The target is a Flavobacteriales protein annotated as "plasmid stabilization system": MSYNVVYHTQVKNDVLRAKGWYKTKQSGLEKHFSAAVTDTIKALISNPFLFEVKYKTVRTAYTAVFPYAVHYHVNEETKTITVLGVFHTALSPENWLKRQ

The starting antibody Fv, with heavy (HC) and light (LC) chains each numbered sequentially: VH: QVQLVQSGAEVKKPGSSVKVSCKASGGIVSAYAISWVRQAPGQGLEYLGWILLLSGSTKYNEKFKGRVTITADKSTSTAYMELSSLRSEDTAVYYCARSDLYVGGGGGLLDYWGQGTMVTVSS VL: DVVMTQSPLSLPVTLGQPASISCRSSQSLQDGLLVDLLYWFQQRPGQSPRRLIYKASNRASGVPDRFSGSGSGTDFTLKISRVEAEDVGVYYCMQAILGSFTFGQGTKLEIK

In silico complex, binder last:
Amino acid sequence: MSYNVVYHTQVKNDVLRAKGWYKTKQSGLEKHFSAAVTDTIKALISNPFLFEVKYKTVRTAYTAVFPYAVHYHVNEETKTITVLGVFHTALSPENWLKRQ
Amino acid sequence: QVQLVQSGAEVKKPGSSVKVSCKASGGIVSAYAISWVRQAPGQGLEYLGWILLLSGSTKYNEKFKGRVTITADKSTSTAYMELSSLRSEDTAVYYCARSDLYVGGGGGLLDYWGQGTMVTVSS
Amino acid sequence: DVVMTQSPLSLPVTLGQPASISCRSSQSLQDGLLVDLLYWFQQRPGQSPRRLIYKASNRASGVPDRFSGSGSGTDFTLKISRVEAEDVGVYYCMQAILGSFTFGQGTKLEIK
Repeated sequence: MSYNVVYHTQVKNDVLRAKGWYKTKQSGLEKHFSAAVTDTIKALISNPFLFEVKYKTVRTAYTAVFPYAVHYHVNEETKTITVLGVFHTALSPENWLKRQ
Repeated sequence: QVQLVQSGAEVKKPGSSVKVSCKASGGIVSAYAISWVRQAPGQGLEYLGWILLLSGSTKYNEKFKGRVTITADKSTSTAYMELSSLRSEDTAVYYCARSDLYVGGGGGLLDYWGQGTMVTVSS
Repeated sequence: DVVMTQSPLSLPVTLGQPASISCRSSQSLQDGLLVDLLYWFQQRPGQSPRRLIYKASNRASGVPDRFSGSGSGTDFTLKISRVEAEDVGVYYCMQAILGSFTFGQGTKLEIK
């Protein structure tokens, strides 16, 4: 049984901001970054509980190769994964805590 | 526990191709990157490229782009590296290494390595 | 095009004494949030490489606390506070700033 996935309204902007930075550094690198984010989201969908709870009920799944993490919450009753953000791992907690 | 098991040693002639396999097993779901790194005898480590196992997306070291092809079979959690137009300077041990998605603090990059595959190119 | 230079290339050390290995990059390894994407690996004789330090100063799981990494930007150091016989091998620094990897030449640590 697969989980339904929903995204916080700011997730698209999180990804676009990171892609913008990588594109300025090397043309095409932004596509490798977005592929890594997509793979991370596929992984957490296939096993939502594999990744460690970082704070409260929020789990974090890191991207391969790139220093970003997908923050998400799982509602087992509704079988719903909510992606809260895609954040650089050095970003301060206030940036991701307000997404709840 | 994560294991990366590579295919066995190969002896090849110049101008031919070699394809090395790397099977990942254990622990973590197959959403990670497999990177390929080689080491010529008595020499240092040299990155070749990586593949994301779920999407098949690849990134290559520009030095080897055109001669290296990295592929994956998601159903068997196996990555492959093929090097074409072999030369004697391609004689090396070829390693696969994994970048895991599960490490607190973001440190999964190249955290597990295969045993290495010796490829000898001689006439 | 990121060049990684290690020093020294050969490091004979007396058991129990400290060791220090330098790594310098041709450009800053800090990303847009000032994280240093610099890694250290150990390769014992006849073995595959093993990750020691990630992101300049973080010890990987299972790595003894006698290993430490420091530095930022372009200059980085790996220290071993007291060298043990099992520390013999070659040490490599590696950059990961642009989704690709470049290794230093390696530093061969041996007991004298």

All structures and effects on binding here are a prediction model's presumably reasonable guesses, not measurements.

The binder is first changed by HC S55->L/LC D31->S, and what follows is a large predicted loss of binding. In the starting design, HC S55 in CDR-H2 hydrogen-bonds to target D39, while LC D31 in CDR-L1 lies against target W21 and hydrogen-bonds to target H88. The mutant cannot be placed reliably on the target. Leucine has no hydroxyl to offer an aspartate, and serine lacks aspartate's charge and reach, so either mutation could be responsible. The starting design stays.

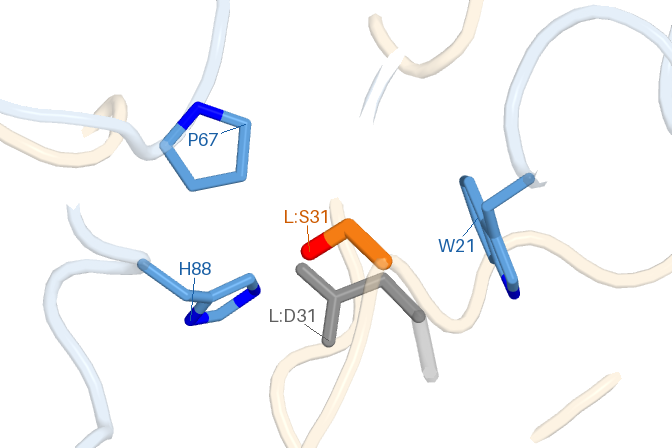
LC D31->S, with the old side chain in gray, the new one in orange, and target W21, P67 and H88 in blue. Only one of the repeated predictions is pictured each time, with dashes for its possible hydrogen bonds; the description keeps to bonds found in a majority of the models.

Here is how HC S57->N/LC L33->F fares: it is predicted to bind better. HC S57 in CDR-H2 only grazes target H32 and A35, whereas the longer asparagine hydrogen-bonds to that histidine and rests against the alanine. In CDR-L1, phenylalanine keeps leucine's contact with target H88 and extends to target L91. HC L54 also gains packing against target D39. Both mutations plausibly help by reaching farther, though their shares cannot be separated. This becomes the best design so far.

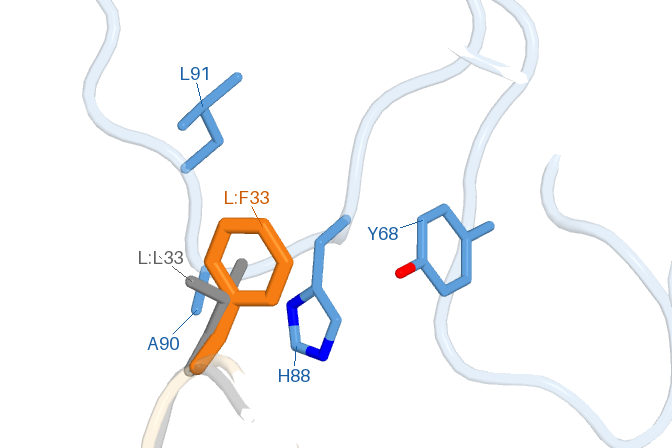
LC L33->F beside target Y68, H88, A90 and L91.

With HC L54->F/LC D31->N, the binder is expected to bind far less tightly. HC L54 in CDR-H2 sits against D39, K42 and A43 on a target helix, with a backbone hydrogen bond to the aspartate, and LC D31 holds target H88. No dependable pose emerges for the mutant. A ring may crowd the helix, or the lost charge in CDR-L1 may matter. Neither mutation is kept.

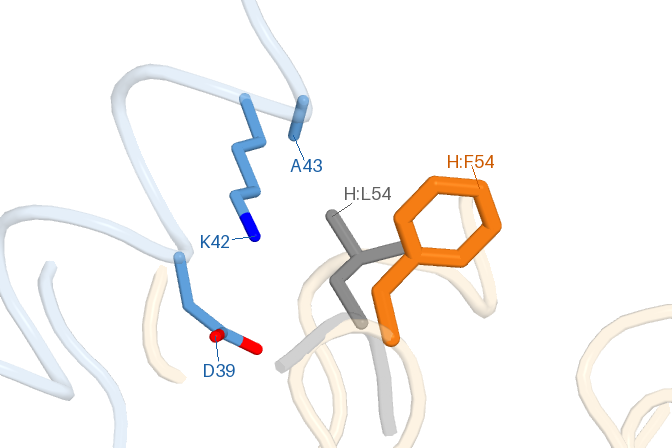
HC L54->F laid onto the earlier design's pose, near target D39, K42 and A43.

Carrying HC K59->N, the modelled complex appears less stable than that of the best design so far. This CDR-H2 lysine stretches past target H32 and L29 to hydrogen-bond with target Q26. Asparagine retains only the histidine contact, probably because it is too short to span that surface. The lysine stays.

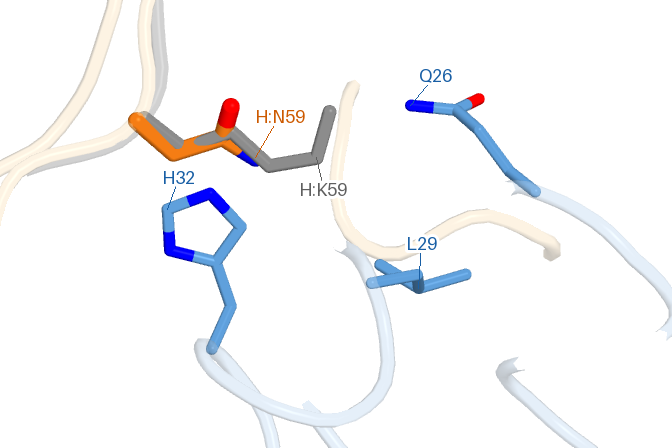
HC K59->N with target Q26, L29 and H32.

LC V35->I is worth a look, because it hardly moves predicted binding. Valine in CDR-L1 touches target H88, and isoleucine reaches target A90 as well. There seems to be room for the extra carbon but little reward for it, so valine is retained.

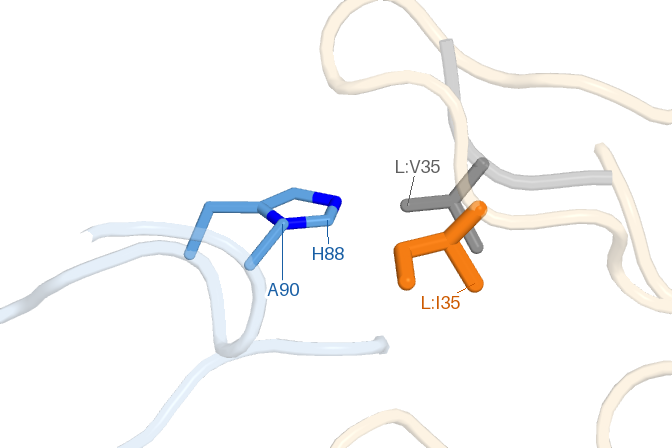
LC V35->I next to target H88 and A90.

With HC Y102->F/LC F33->R in place, predicted binding falls. HC Y102 in CDR-H3 hydrogen-bonds to target E52, while phenylalanine, lacking the hydroxyl, lies against target L50 and F51 instead. LC R33 still meets target H88 but gives up target L91, and HC L54 loses its backbone hydrogen bond to target D39. The cost could come from the lost polar bonds, the reduced hydrophobic packing, or both. Both mutations are dropped.

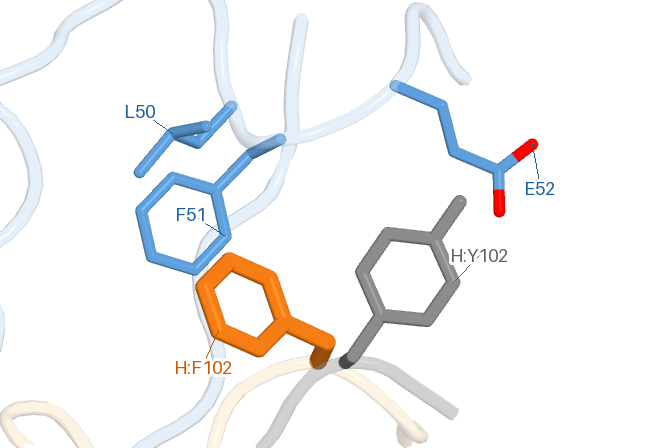
HC Y102->F with target L50, F51 and E52.

The binder is next changed by HC A33->W/LC F33->W, and the computed result is a severe impairment. HC A33 in CDR-H1 just brushes target A64 and V65, and LC F33 covers target H88 and L91. The mutant has no trustworthy pose to inspect. Tryptophan may be too large, particularly in an alanine's space, but neither mutation is tested alone and neither is carried forward.

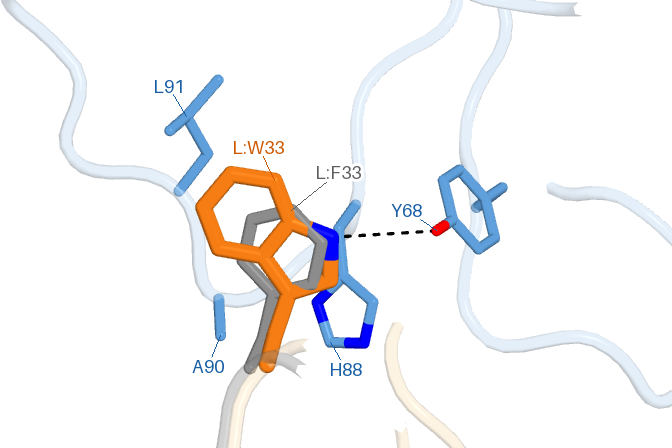
LC F33->W beside target Y68, H88, A90 and L91.

As for HC L101->F/LC D31->H, it is predicted to bind much worse. HC L101 in CDR-H3 contacts target Y62, T63 and A64, and phenylalanine adds target T40 and F51. LC H31 preserves the aspartate's contacts with target W21 and H88, adding target Y68 and a backbone hydrogen bond to target H88. Elsewhere, HC Y102 picks up target L50, and LC V35 picks up target A90. These gains do not explain the result, a reminder that more contact need not mean a better fit. The mutant is set aside.

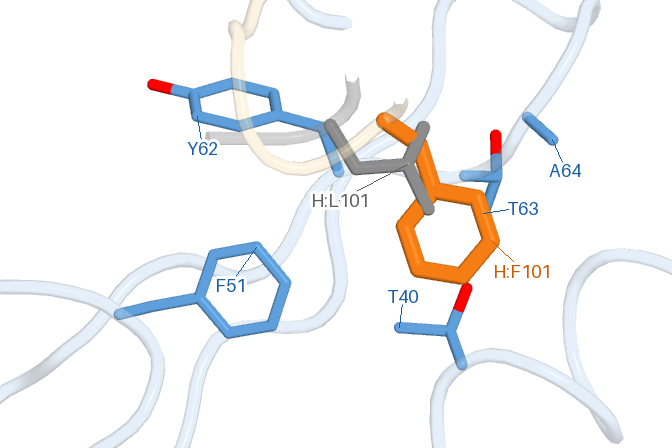
HC L101->F among target T40, F51, Y62, T63 and A64.

With LC D31->N alone, the binder is expected to hold the target far more weakly. Aspartate packs against target W21 and H88 and hydrogen-bonds to the latter, but its nearly same-sized amide yields no reliable pose. The negative charge, or the carboxylate's way of accepting hydrogen bonds, therefore seems important. Its loss could also account for the earlier mutants with serine, asparagine or histidine here, without clearing their partner mutations. The aspartate stays.

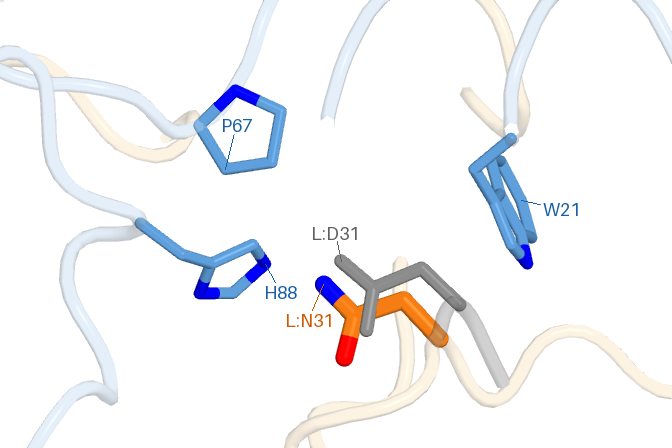
LC D31->N laid onto the earlier design's pose, near target W21, P67 and H88.

Carrying HC V103->P/HC G104->S, the modelled complex appears more stable than that of the best design so far. Both original CDR-H3 residues only skim target Y62. Proline settles against target T60 and Y62, while serine makes no lasting contact. Adding proline and removing glycine both restrict a backbone, so a stiffer loop may contribute alongside the new packing. The pair is carried forward together.

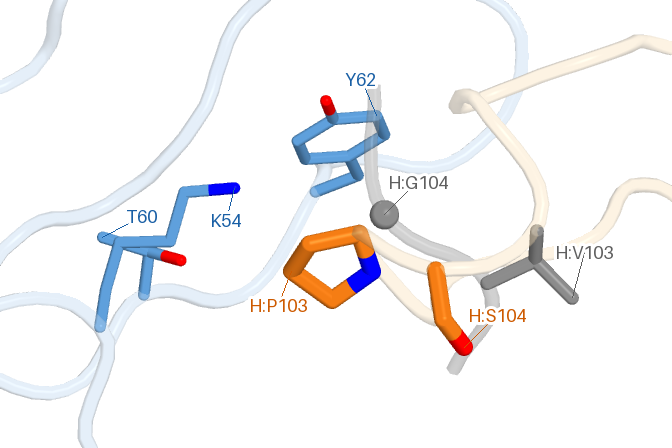
HC V103->P/HC G104->S with target K54, T60 and Y62.

HC L101->W deserves a look, because it leaves predicted binding about level. Tryptophan keeps leucine's contacts with target F51, T63 and A64, but loses the packing and backbone-to-backbone hydrogen bond with target Y62. LC L37 also leaves target P67, and LC K55 loses a hydrogen bond to target T89. Perhaps the larger hydrophobic surface compensates. This tolerance of bulk suggests that size alone does not explain the earlier HC L101->F/LC D31->H result. Leucine is kept.

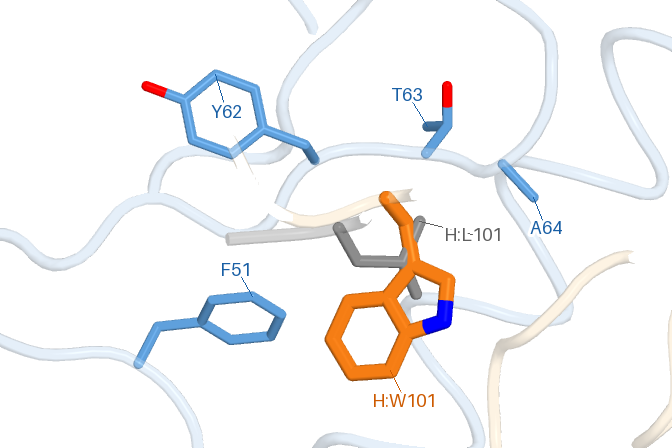
HC L101->W with target F51, Y62, T63 and A64.

With HC V29->S in place, predicted binding rises. In the best design so far, this CDR-H1 valine has no consistent target contact, and serine only brushes target L50. The contacts do not account for the gain, although a small polar residue may suit the loop better. The serine is carried forward.

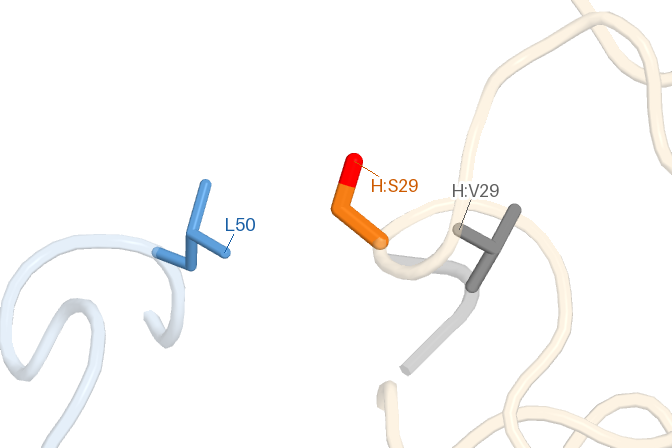
HC V29->S near target L50.

The binder is then changed by HC L52->R/HC L101->D, and a large drop in predicted binding follows. HC L52 in CDR-H2 lies across target A35, A36 and D39. Of these, arginine keeps only A36, while hydrogen-bonding to target T40 and the backbone of target T63. HC L101 fills the patch formed by target T40, F51 and Y62 through A64, which aspartate scarcely reaches. LC I97 gains target W21, but HC contacts with target D39, K42 and A43 are lost. Charges probably suit these largely nonpolar sites poorly, though neither mutation is isolated. Both leucines stay.

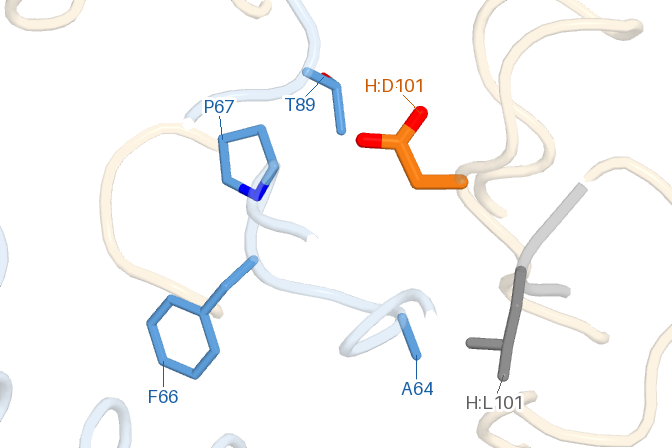
HC L101->D, with the old binder laid onto the new pose, near target A64, F66, P67 and T89.

Here is how HC W50->I fares: it is predicted to bind far worse. The CDR-H2 tryptophan bridges target H32 on the helix and target V65 and F66 in a loop, whereas isoleucine reaches only the valine. HC L52 trades target D39 for H32, HC T58 loses its backbone hydrogen bond to target H32, and HC L101 leaves target T40, although HC L109 gains target V65. The broad ring apparently both fills this space and positions its neighbours, and it is retained.

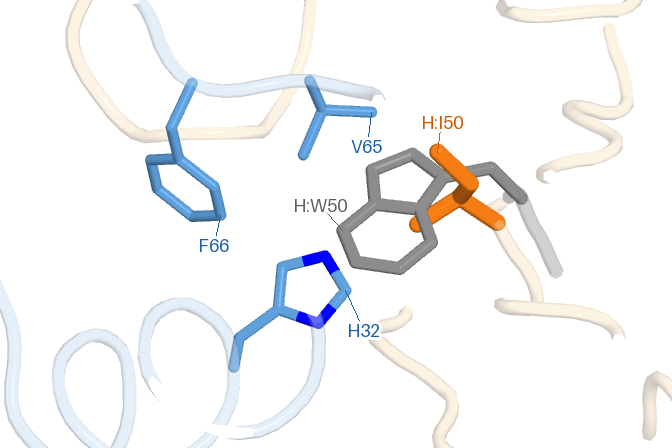
HC W50->I with target H32, V65 and F66.

With HC L52->V/HC L109->F, the binder is expected to bind much less tightly. HC L52 rests on target A35, A36 and D39, while HC L109 in CDR-H3 lightly touches target V65. The mutant's placement is too uncertain to read contacts from. Valine may fall short of the helix, or phenylalanine may crowd its surroundings. Neither is adopted.

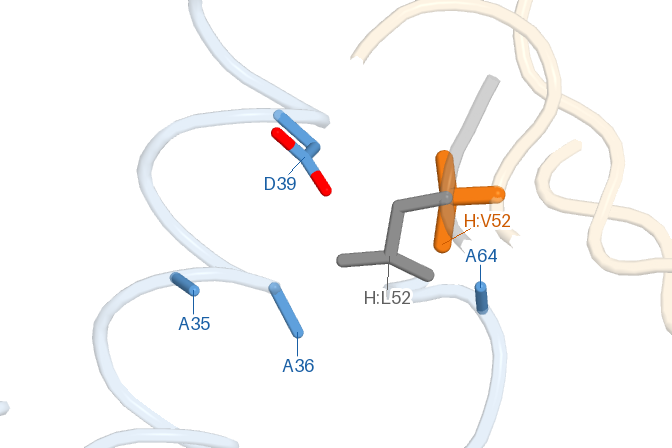
HC L52->V with target A35, A36, D39 and A64.

The best design overall carries HC V29->S/HC S57->N/HC V103->P/HC G104->S/LC L33->F and is predicted to bind far better than the start, with a confidently modelled interface: VH: QVQLVQSGAEVKKPGSSVKVSCKASGGISSAYAISWVRQAPGQGLEYLGWILLLSGNTKYNEKFKGRVTITADKSTSTAYMELSSLRSEDTAVYYCARSDLYPSGGGGLLDYWGQGTMVTVSS VL: DVVMTQSPLSLPVTLGQPASISCRSSQSLQDGFLVDLLYWFQQRPGQSPRRLIYKASNRASGVPDRFSGSGSGTDFTLKISRVEAEDVGVYYCMQAILGSFTFGQGTKLEIK

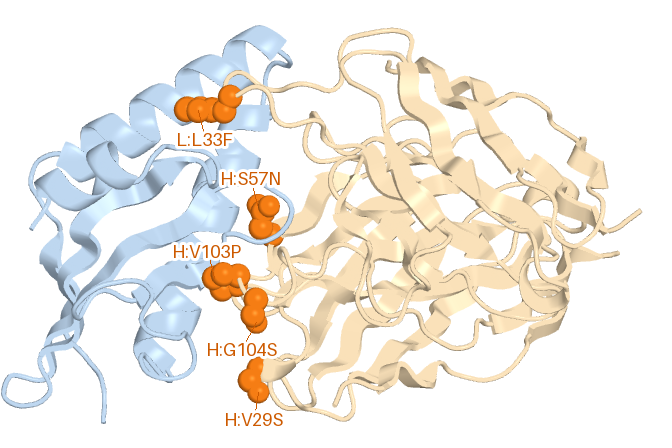
The whole final complex, with the target in pale blue, the binder in pale orange, and side chains that differ from the start as orange spheres.

Against this target, the predictions favor a CDR-H2 that combines hydrophobic packing with well-placed polar groups. That means a broad aromatic at HC 50 between target H32, V65 and F66, and a long lysine at HC 59 reaching target Q26. Paired mutations also support, less directly, leucines at HC 52 and 54 along the helix, serine at HC 55 for target D39, and asparagine at HC 57 for target H32.

Around target F51 and Y62, they favor a hydrophobic residue at HC 101, either leucine or tryptophan, and the proline and serine pair at HC 103 and 104. Around target H88, they strongly favor aspartate at LC 31, with phenylalanine at LC 33 reaching target L91 and either valine or isoleucine at LC 35. Serine is preferred to valine at the peripheral HC 29.

The predictions argue most directly against neutralizing LC D31 or shortening HC W50 or HC K59. On the weaker evidence of paired mutations, they also discourage charges at HC 52 and 101, and tryptophans at HC 33 and LC 33.